Interviewer: The target is an FeS cluster biogenesis domain-containing protein from Lactobacillales.

Target sequence: MEIWFSETAKDKLLKLMNEKGLTDVFFVMDYADGDSPFYDEGGGCHCQVNEKYHLVILKKEEESTLHRKFDKLLETNLGKVYVSSRYEMMFDQKNVVDYSVDKYGFYLKSEAGILSMRLNIDFIA

Starting binder sequence: SEERRALELAYFNYIMKFFAKLMQRLRKLLDAGDPADAGEIANTEKQIAEVKRILRELKARLRQ

A model of the two together, with the target as the first chain:
């Protein structure tokens, strides 16, 4: 399993990180199924499968306290991305985070097709 | 054709959603820790294994 960032997605994410003053980060690609440690509210899930994918951006210092469910480390062209091996089936062999100004913003695609038309980007303090 | 691919993608997304629901169900059963649920846990694990096989095949077909 691999995750890759398109040049446009990479450039856009780096710009957003700079605007927030973030320099040393790592990532989680989270399939949020109602027990994600990042979203503790039971608030209205507007629930299409594609809306449950989240790219979470965390400060490097938080890596030692990362939830144990994120047990698989992927090295990518933007840095470290953790995923849950239990939810690996929600991804493909090769997955690309891409950005489109016209329709999606950030979205997640694979060789099998678009996995999420809308990839949520979450900065955790 | 484009229509055929769209139908396959819709089915794939449906099965992906079903897999996620099964995973959530298994987690809830395991967290409850009730010995009376042993049969339901085993059945849910069988369903998960079957859905994984279906998803692997659907992904391979959609990559074509």
């Amino acid at each position: 399993m691999e995750i890759w960032f398109s040049e446009t997605a990479k450039d856009k994410l780096l710009k957003l990180m700079n605007e927030k003053g973030l320099t040393d980060v790592f990532f989680v690609m989270d399939y949020a199924d109602g027990d994600s440690p990042f979203y503790d509210e039971g608030g209205g899930c507007h629930c299409q499968v594609n809306e449950k994918y989240h790219l979470v951006i965390l400060k490097k210092e938080e890596e030692s306290t990362l939830h144990r469910k994120f047990d698989k480390l992927l090295e990518t062209n933007l840095g470290k991305v953790y995923v849950s091996s239990r939810y690996e089936m929600m991804f493909d062999q090769k997955n690309v985070v891409d950005y489109s100004v016209d329709k999606y913003g950030f979205y997640l695609k694979s060789e099998a097709g678009i996995l999420s038309m809308r990839l949520n980007i979450d900065f955790i303090a | 054709s484009e229509e055929r691919r769209a139908l396959e993608l819709a089915y794939f997304n449906y099965i992906m959603k079903f897999f996620a629901k099964l995973m959530q169900r298994l987690r809830k059963l395991l967290d409850a820790g009730d010995p009376a649920d042993a049969g339901e846990i085993a059945n849910t694990e069988k369903q998960i294994a079957e859905v994984k096989r279906i998803l692997r095949e659907l992904k391979a077909r959609l990559r074509q």

Designer: Every structure and outcome here is a computed prediction, not a laboratory measurement.

Interviewer: The first design changes the binder's R to E at position 27. Is it a stronger or weaker binder?

Designer: Weaker, by prediction. Binder R27 forms a salt bridge with target D35, and with glutamate there, no reliable binding pose emerges. Facing an acid with another acid may be the cost. The starting binder remains the parent sequence.

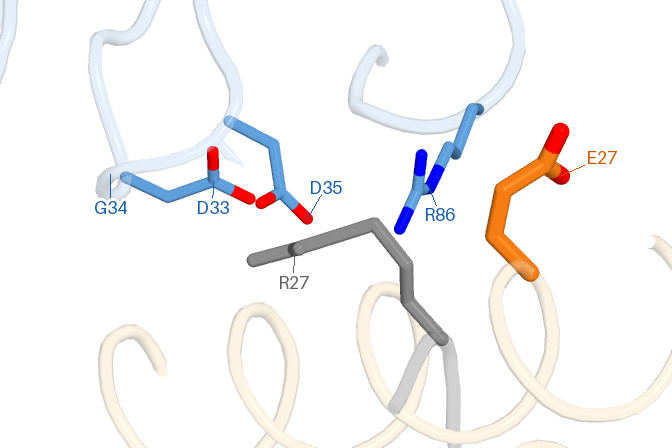
R to E at position 27 near target D33, D35 and R86, with the old side chain gray, the new one orange and target residues blue. Throughout, dashed lines are the polar contacts of just the one model drawn; the text goes by what most predictions agree on, which may be fewer bonds.

Interviewer: How does binding shift if that same substitution comes with F to R at position 12?

Designer: It is predicted to strengthen greatly. Binder F12 rests against target L115, whereas R12 makes a salt bridge with target D92, as binder K59 now does too. Binder E27 touches and hydrogen-bonds to target Y87. Since E27 alone hurts, R12 makes the difference, perhaps by anchoring a pose that suits the glutamate. Both substitutions enter the parent sequence.

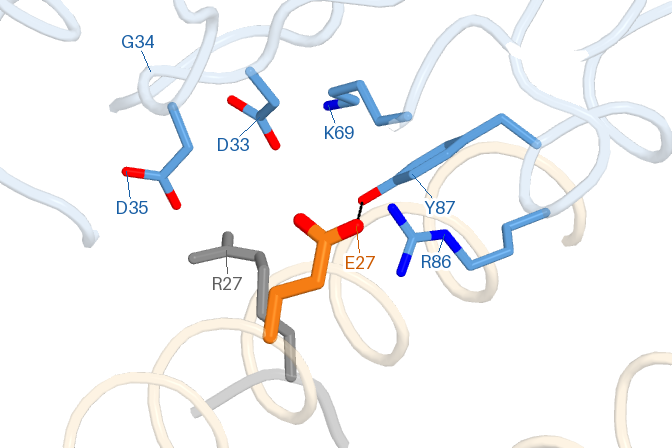
R to E at position 27, with target D35, K69, R86 and Y87.

Interviewer: What affinity change is expected from F to L at position 19 with Q to F at position 24?

Designer: A large predicted decrease. Binder L19 keeps the contacts with target M89 and M90, but F24 lies against target G34 and cannot make glutamine's hydrogen bond to the target D33 backbone. Binder E27 also loses target Y87. The lost polar contacts may matter, though neither substitution can be blamed alone.

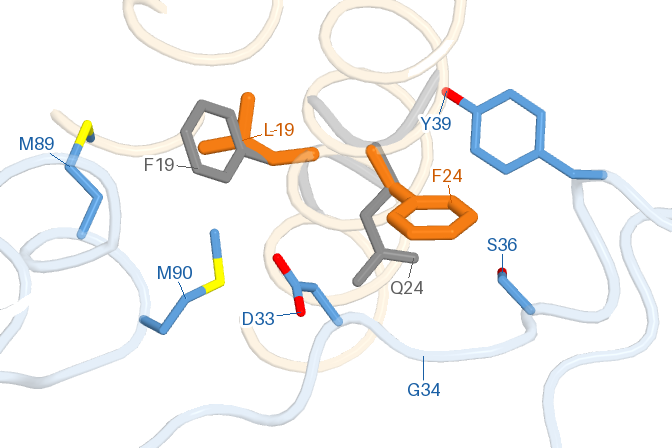
F to L at position 19 and Q to F at position 24 near target D33, G34, M89 and M90, with the old binder laid onto the new pose.

Interviewer: Is M to S at position 16 better, worse or the same for binding?

Designer: Far worse, as modelled. Binder M16 sits against target M90, and the serine design has no dependable pose. A short, polar side chain probably cannot replace that hydrophobic contact.

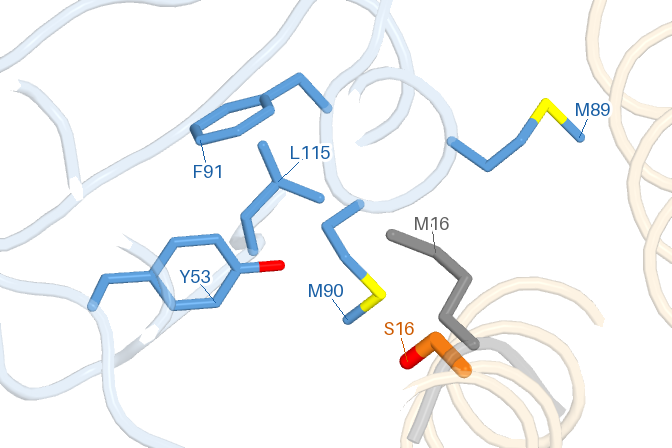
M to S at position 16, overlaid on the parent's pose near target M90 and L115.

Interviewer: How does K to M at position 59 change the interaction?

Designer: It is expected to weaken it sharply. Binder K59 hydrogen-bonds to the backbone of target M89 and F91 and pairs with target D92. Methionine has a similar reach but no charged amino group, which likely explains why this design cannot be placed with confidence.

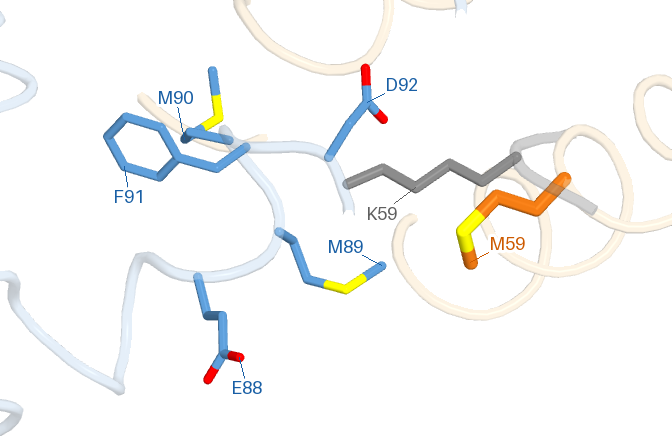
K to M at position 59, overlaid on the parent's pose near target M89, F91 and D92.

Interviewer: And L to Y at position 9 together with K to M at position 59: stronger or weaker?

Designer: Much weaker in the prediction. Binder L9 touches target A112 in the parent, while this design's pose is uncertain. Tyrosine does not make up for losing the lysine, but its own effect is unclear because M59 is already so damaging.

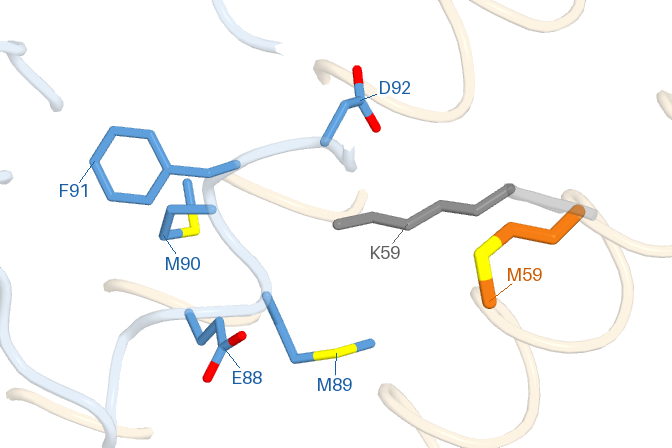
K to M at position 59, superimposed on the parent's pose beside target M89, F91 and D92.

Interviewer: How does binding shift with Q to S at position 24 and L to W at position 30?

Designer: It is predicted to strengthen. Binder Q24 hydrogen-bonds to the target D33 backbone, while S24 bonds to both D33 and D35. Binder L30 has no steady partner, but W30 lies against target R86, which also gains a salt bridge with binder E27. A small hydroxyl group plausibly suits the acidic loop, and aromatic rings often pack well against arginine. Either could be responsible, and both join the parent sequence.

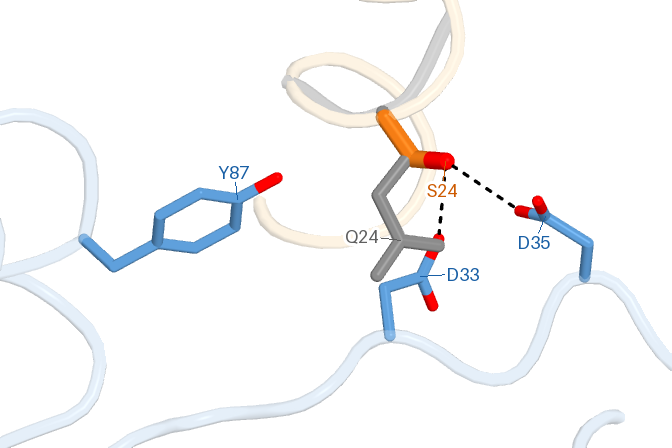
Q to S at position 24 near target D33, D35 and Y87, with the old binder laid onto the new pose.

Interviewer: What is the expected affinity change for R to Y at position 63?

Designer: A predicted increase. Binder R63 forms a salt bridge with target E111. Y63 instead hydrogen-bonds to target D92 and nestles against D92, Q93, E111 and A112, so its ring and hydroxyl seem to fit these loops better. Elsewhere, binder L9 reaches target G113, binder N13 bonds to the target I114 backbone, and binder K21 pairs with target E51. This becomes the parent sequence.

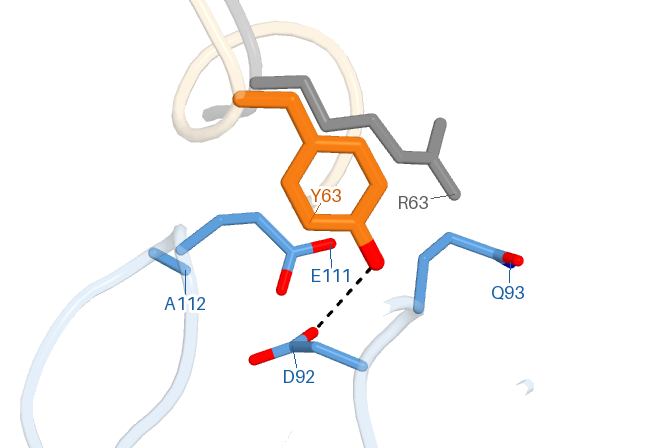
R to Y at position 63, with target D92, Q93, E111 and A112.

Interviewer: Is R to F at position 5 with R to E at position 12 better or worse than that parent?

Designer: Its computed binding is far worse. Binder R5 hydrogen-bonds to the target A112 backbone, and binder R12 pairs with target D92. Without them, no convincing pose appears. Phenylalanine's side chain cannot donate that bond, and glutamate may repel D92, so either could contribute.

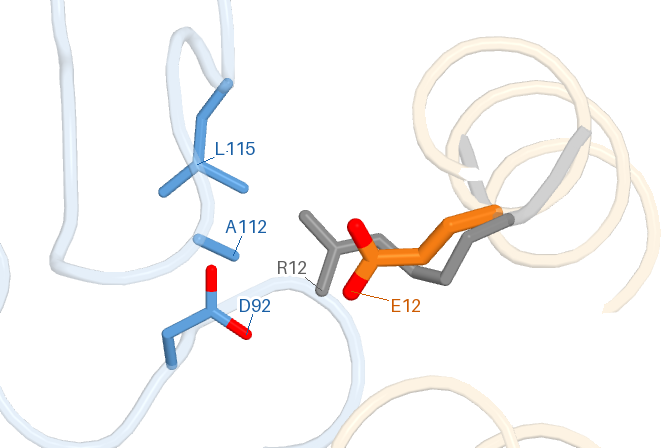
R to E at position 12, overlaid on the parent's pose near target D92, A112 and L115.

Interviewer: How do M to F at position 23 and W to Y at position 30 change the interaction?

Designer: They weaken it greatly, as modelled. Binder M23 packs against target R86 and Y87, and binder W30 also meets R86. A rigid ring may fit poorly where flexible methionine sits, or tyrosine may cover the arginine less well. With no reliable pose, the cause stays open.

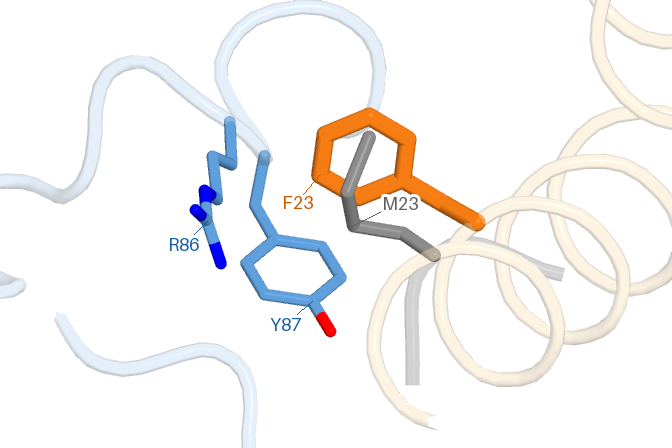
M to F at position 23, with target R86 and Y87.

Interviewer: Does F to M at position 19 with L to Y at position 55 give a stronger or weaker binder?

Designer: A much weaker one, by prediction. Binder F19 and L55 meet target M89 from separate helices, and F19 also touches target M90. The new design's placement is uncertain. Reshaping both side chains may disrupt this hydrophobic cluster.

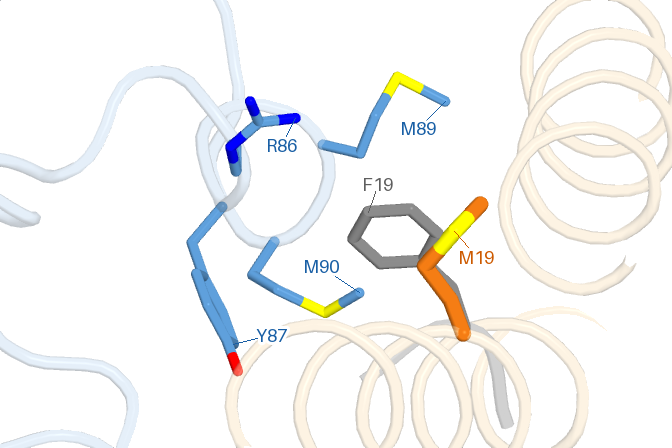
F to M at position 19, with target R86, Y87, M89 and M90.

Interviewer: How does binding shift with K to Q at position 21 and E to R at position 27?

Designer: It is expected to weaken greatly. Binder K21 pairs with target E51, while Q21 has no lasting contact. In the parent, binder E27 forms salt bridges with target K69 and R86 and a hydrogen bond with target Y87. R27 contacts target D33 and D35 instead, in a different pose. Either substitution could be costly. Arginine beats glutamate in the starting binder, so the preferred charge at 27 may depend on the surrounding sequence.

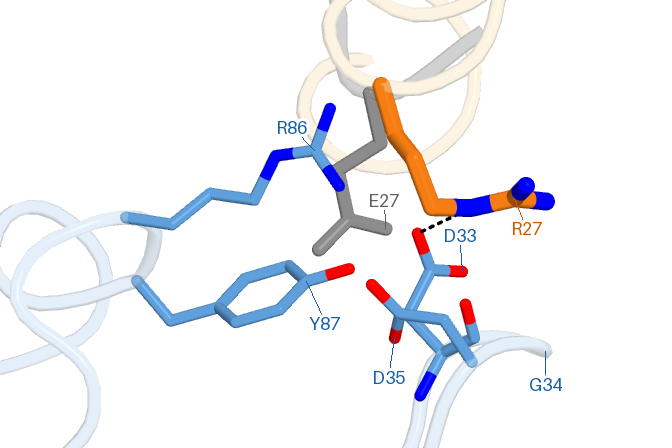
E to R at position 27 near target D33, D35, R86 and Y87, with the old binder laid onto the new pose.

Interviewer: What affinity change is expected for L to F at position 9 with Y to F at position 63?

Designer: A large computed decrease, with no trustworthy pose. Binder F63 lacks the hydroxyl that bonds to target D92, and binder F9 may be too bulky where leucine meets target A112 and G113. The two effects cannot be separated.

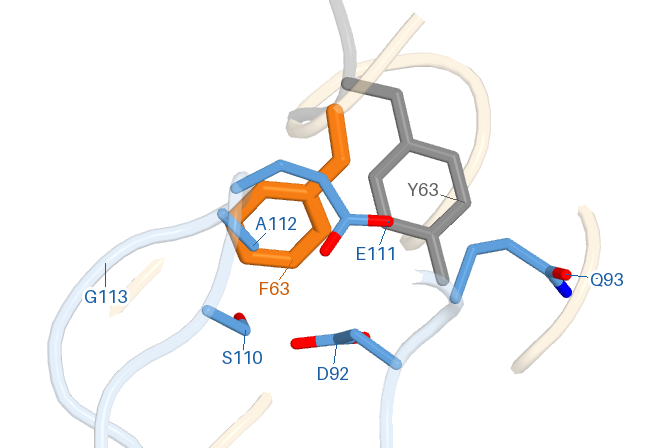
Y to F at position 63, overlaid on the parent's pose near target D92, Q93, E111 and A112.

Interviewer: Is L to F at position 55 with K to I at position 59 better, worse or the same?

Designer: Far worse in the prediction, and the pose is unresolved. Both original binder residues touch target M89. Isoleucine, like methionine, cannot supply lysine's hydrogen bonds or salt bridge. That may be enough to explain the result, leaving F55's effect unknown.

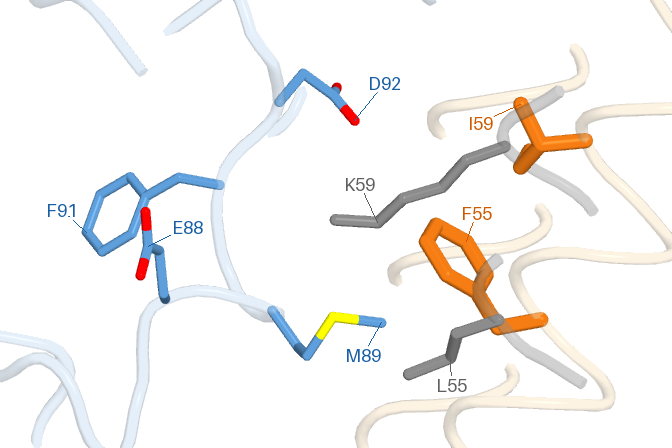
L to F at position 55 and K to I at position 59, overlaid on the parent's pose near target M89, F91 and D92.

Interviewer: How do L to P at position 9 and F to S at position 19 change the interaction?

Designer: They are predicted to weaken it severely, leaving no clear pose. Proline may distort the binder helix beside target A112 and G113, while serine removes the ring that covers target M89 and M90. Either could do the damage.

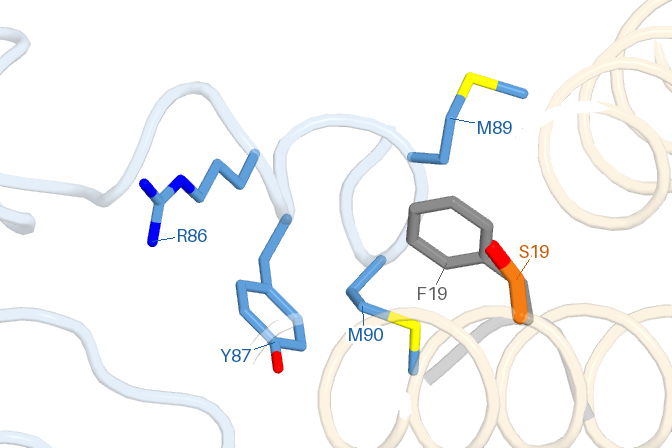
F to S at position 19, overlaid on the parent's pose near target M89 and M90.

Interviewer: Is the design with K to R at position 59 stronger or weaker than the parent sequence?

Designer: Much weaker, as modelled. Binder R59 keeps the bonds to target M89, F91 and D92 but no longer packs against M89. Elsewhere, binder L9 loses target A112, and binder N13 and S24 lose their hydrogen bonds to target I114 and Y87, respectively. The larger charged group may nudge the binder out of alignment.

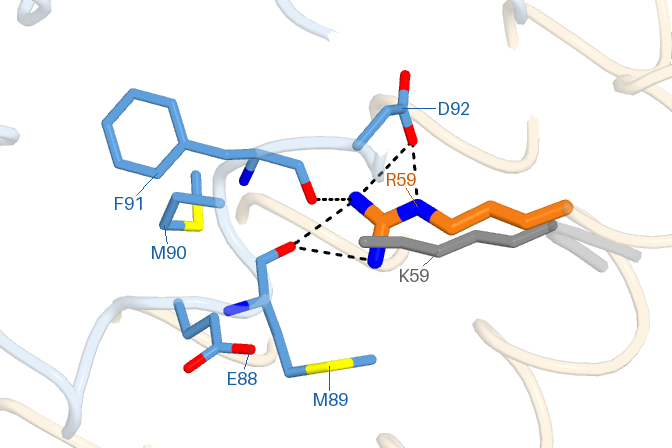
K to R at position 59, with target M89, F91 and D92.

Interviewer: Which design ranks best overall?

Designer: The current parent sequence, which is predicted to bind far better than the start. It carries F to R at position 12, Q to S at position 24, R to E at position 27, L to W at position 30 and R to Y at position 63.

Final sequence: SEERRALELAYRNYIMKFFAKLMSRLEKLWDAGDPADAGEIANTEKQIAEVKRILRELKARLYQ

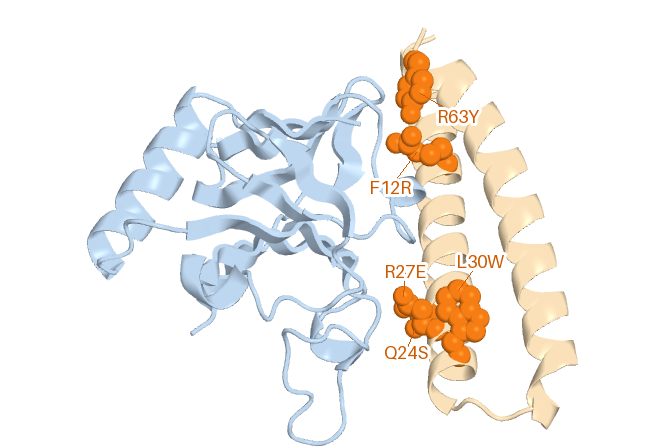
The final complex, with the target pale blue, the binder pale orange and side chains that differ from the start as orange spheres.

Interviewer: What does this target want from a binder?

Designer: The predictions favor a hydrophobic center, with binder M16, F19 and L55 around target M89 and M90, and binder M23 against target R86 and Y87. Beside it, they favor binder R12, K59 and Y63 converging on target D92, with lysine also gripping the neighboring target backbone. At the other end, they favor a small polar binder residue at 24 by target D33, tryptophan at 30 against target R86, and, once R12 is present, glutamate at 27 facing target K69, R86 and Y87.

The evidence is clearest for binder positions 12, 16, 59 and 63, as most other preferences rest on paired substitutions. The predictions disfavor serine in the hydrophobic center, an acid facing target D92, proline within the contacting helix, and every replacement tried for binder K59, even one that keeps its charge.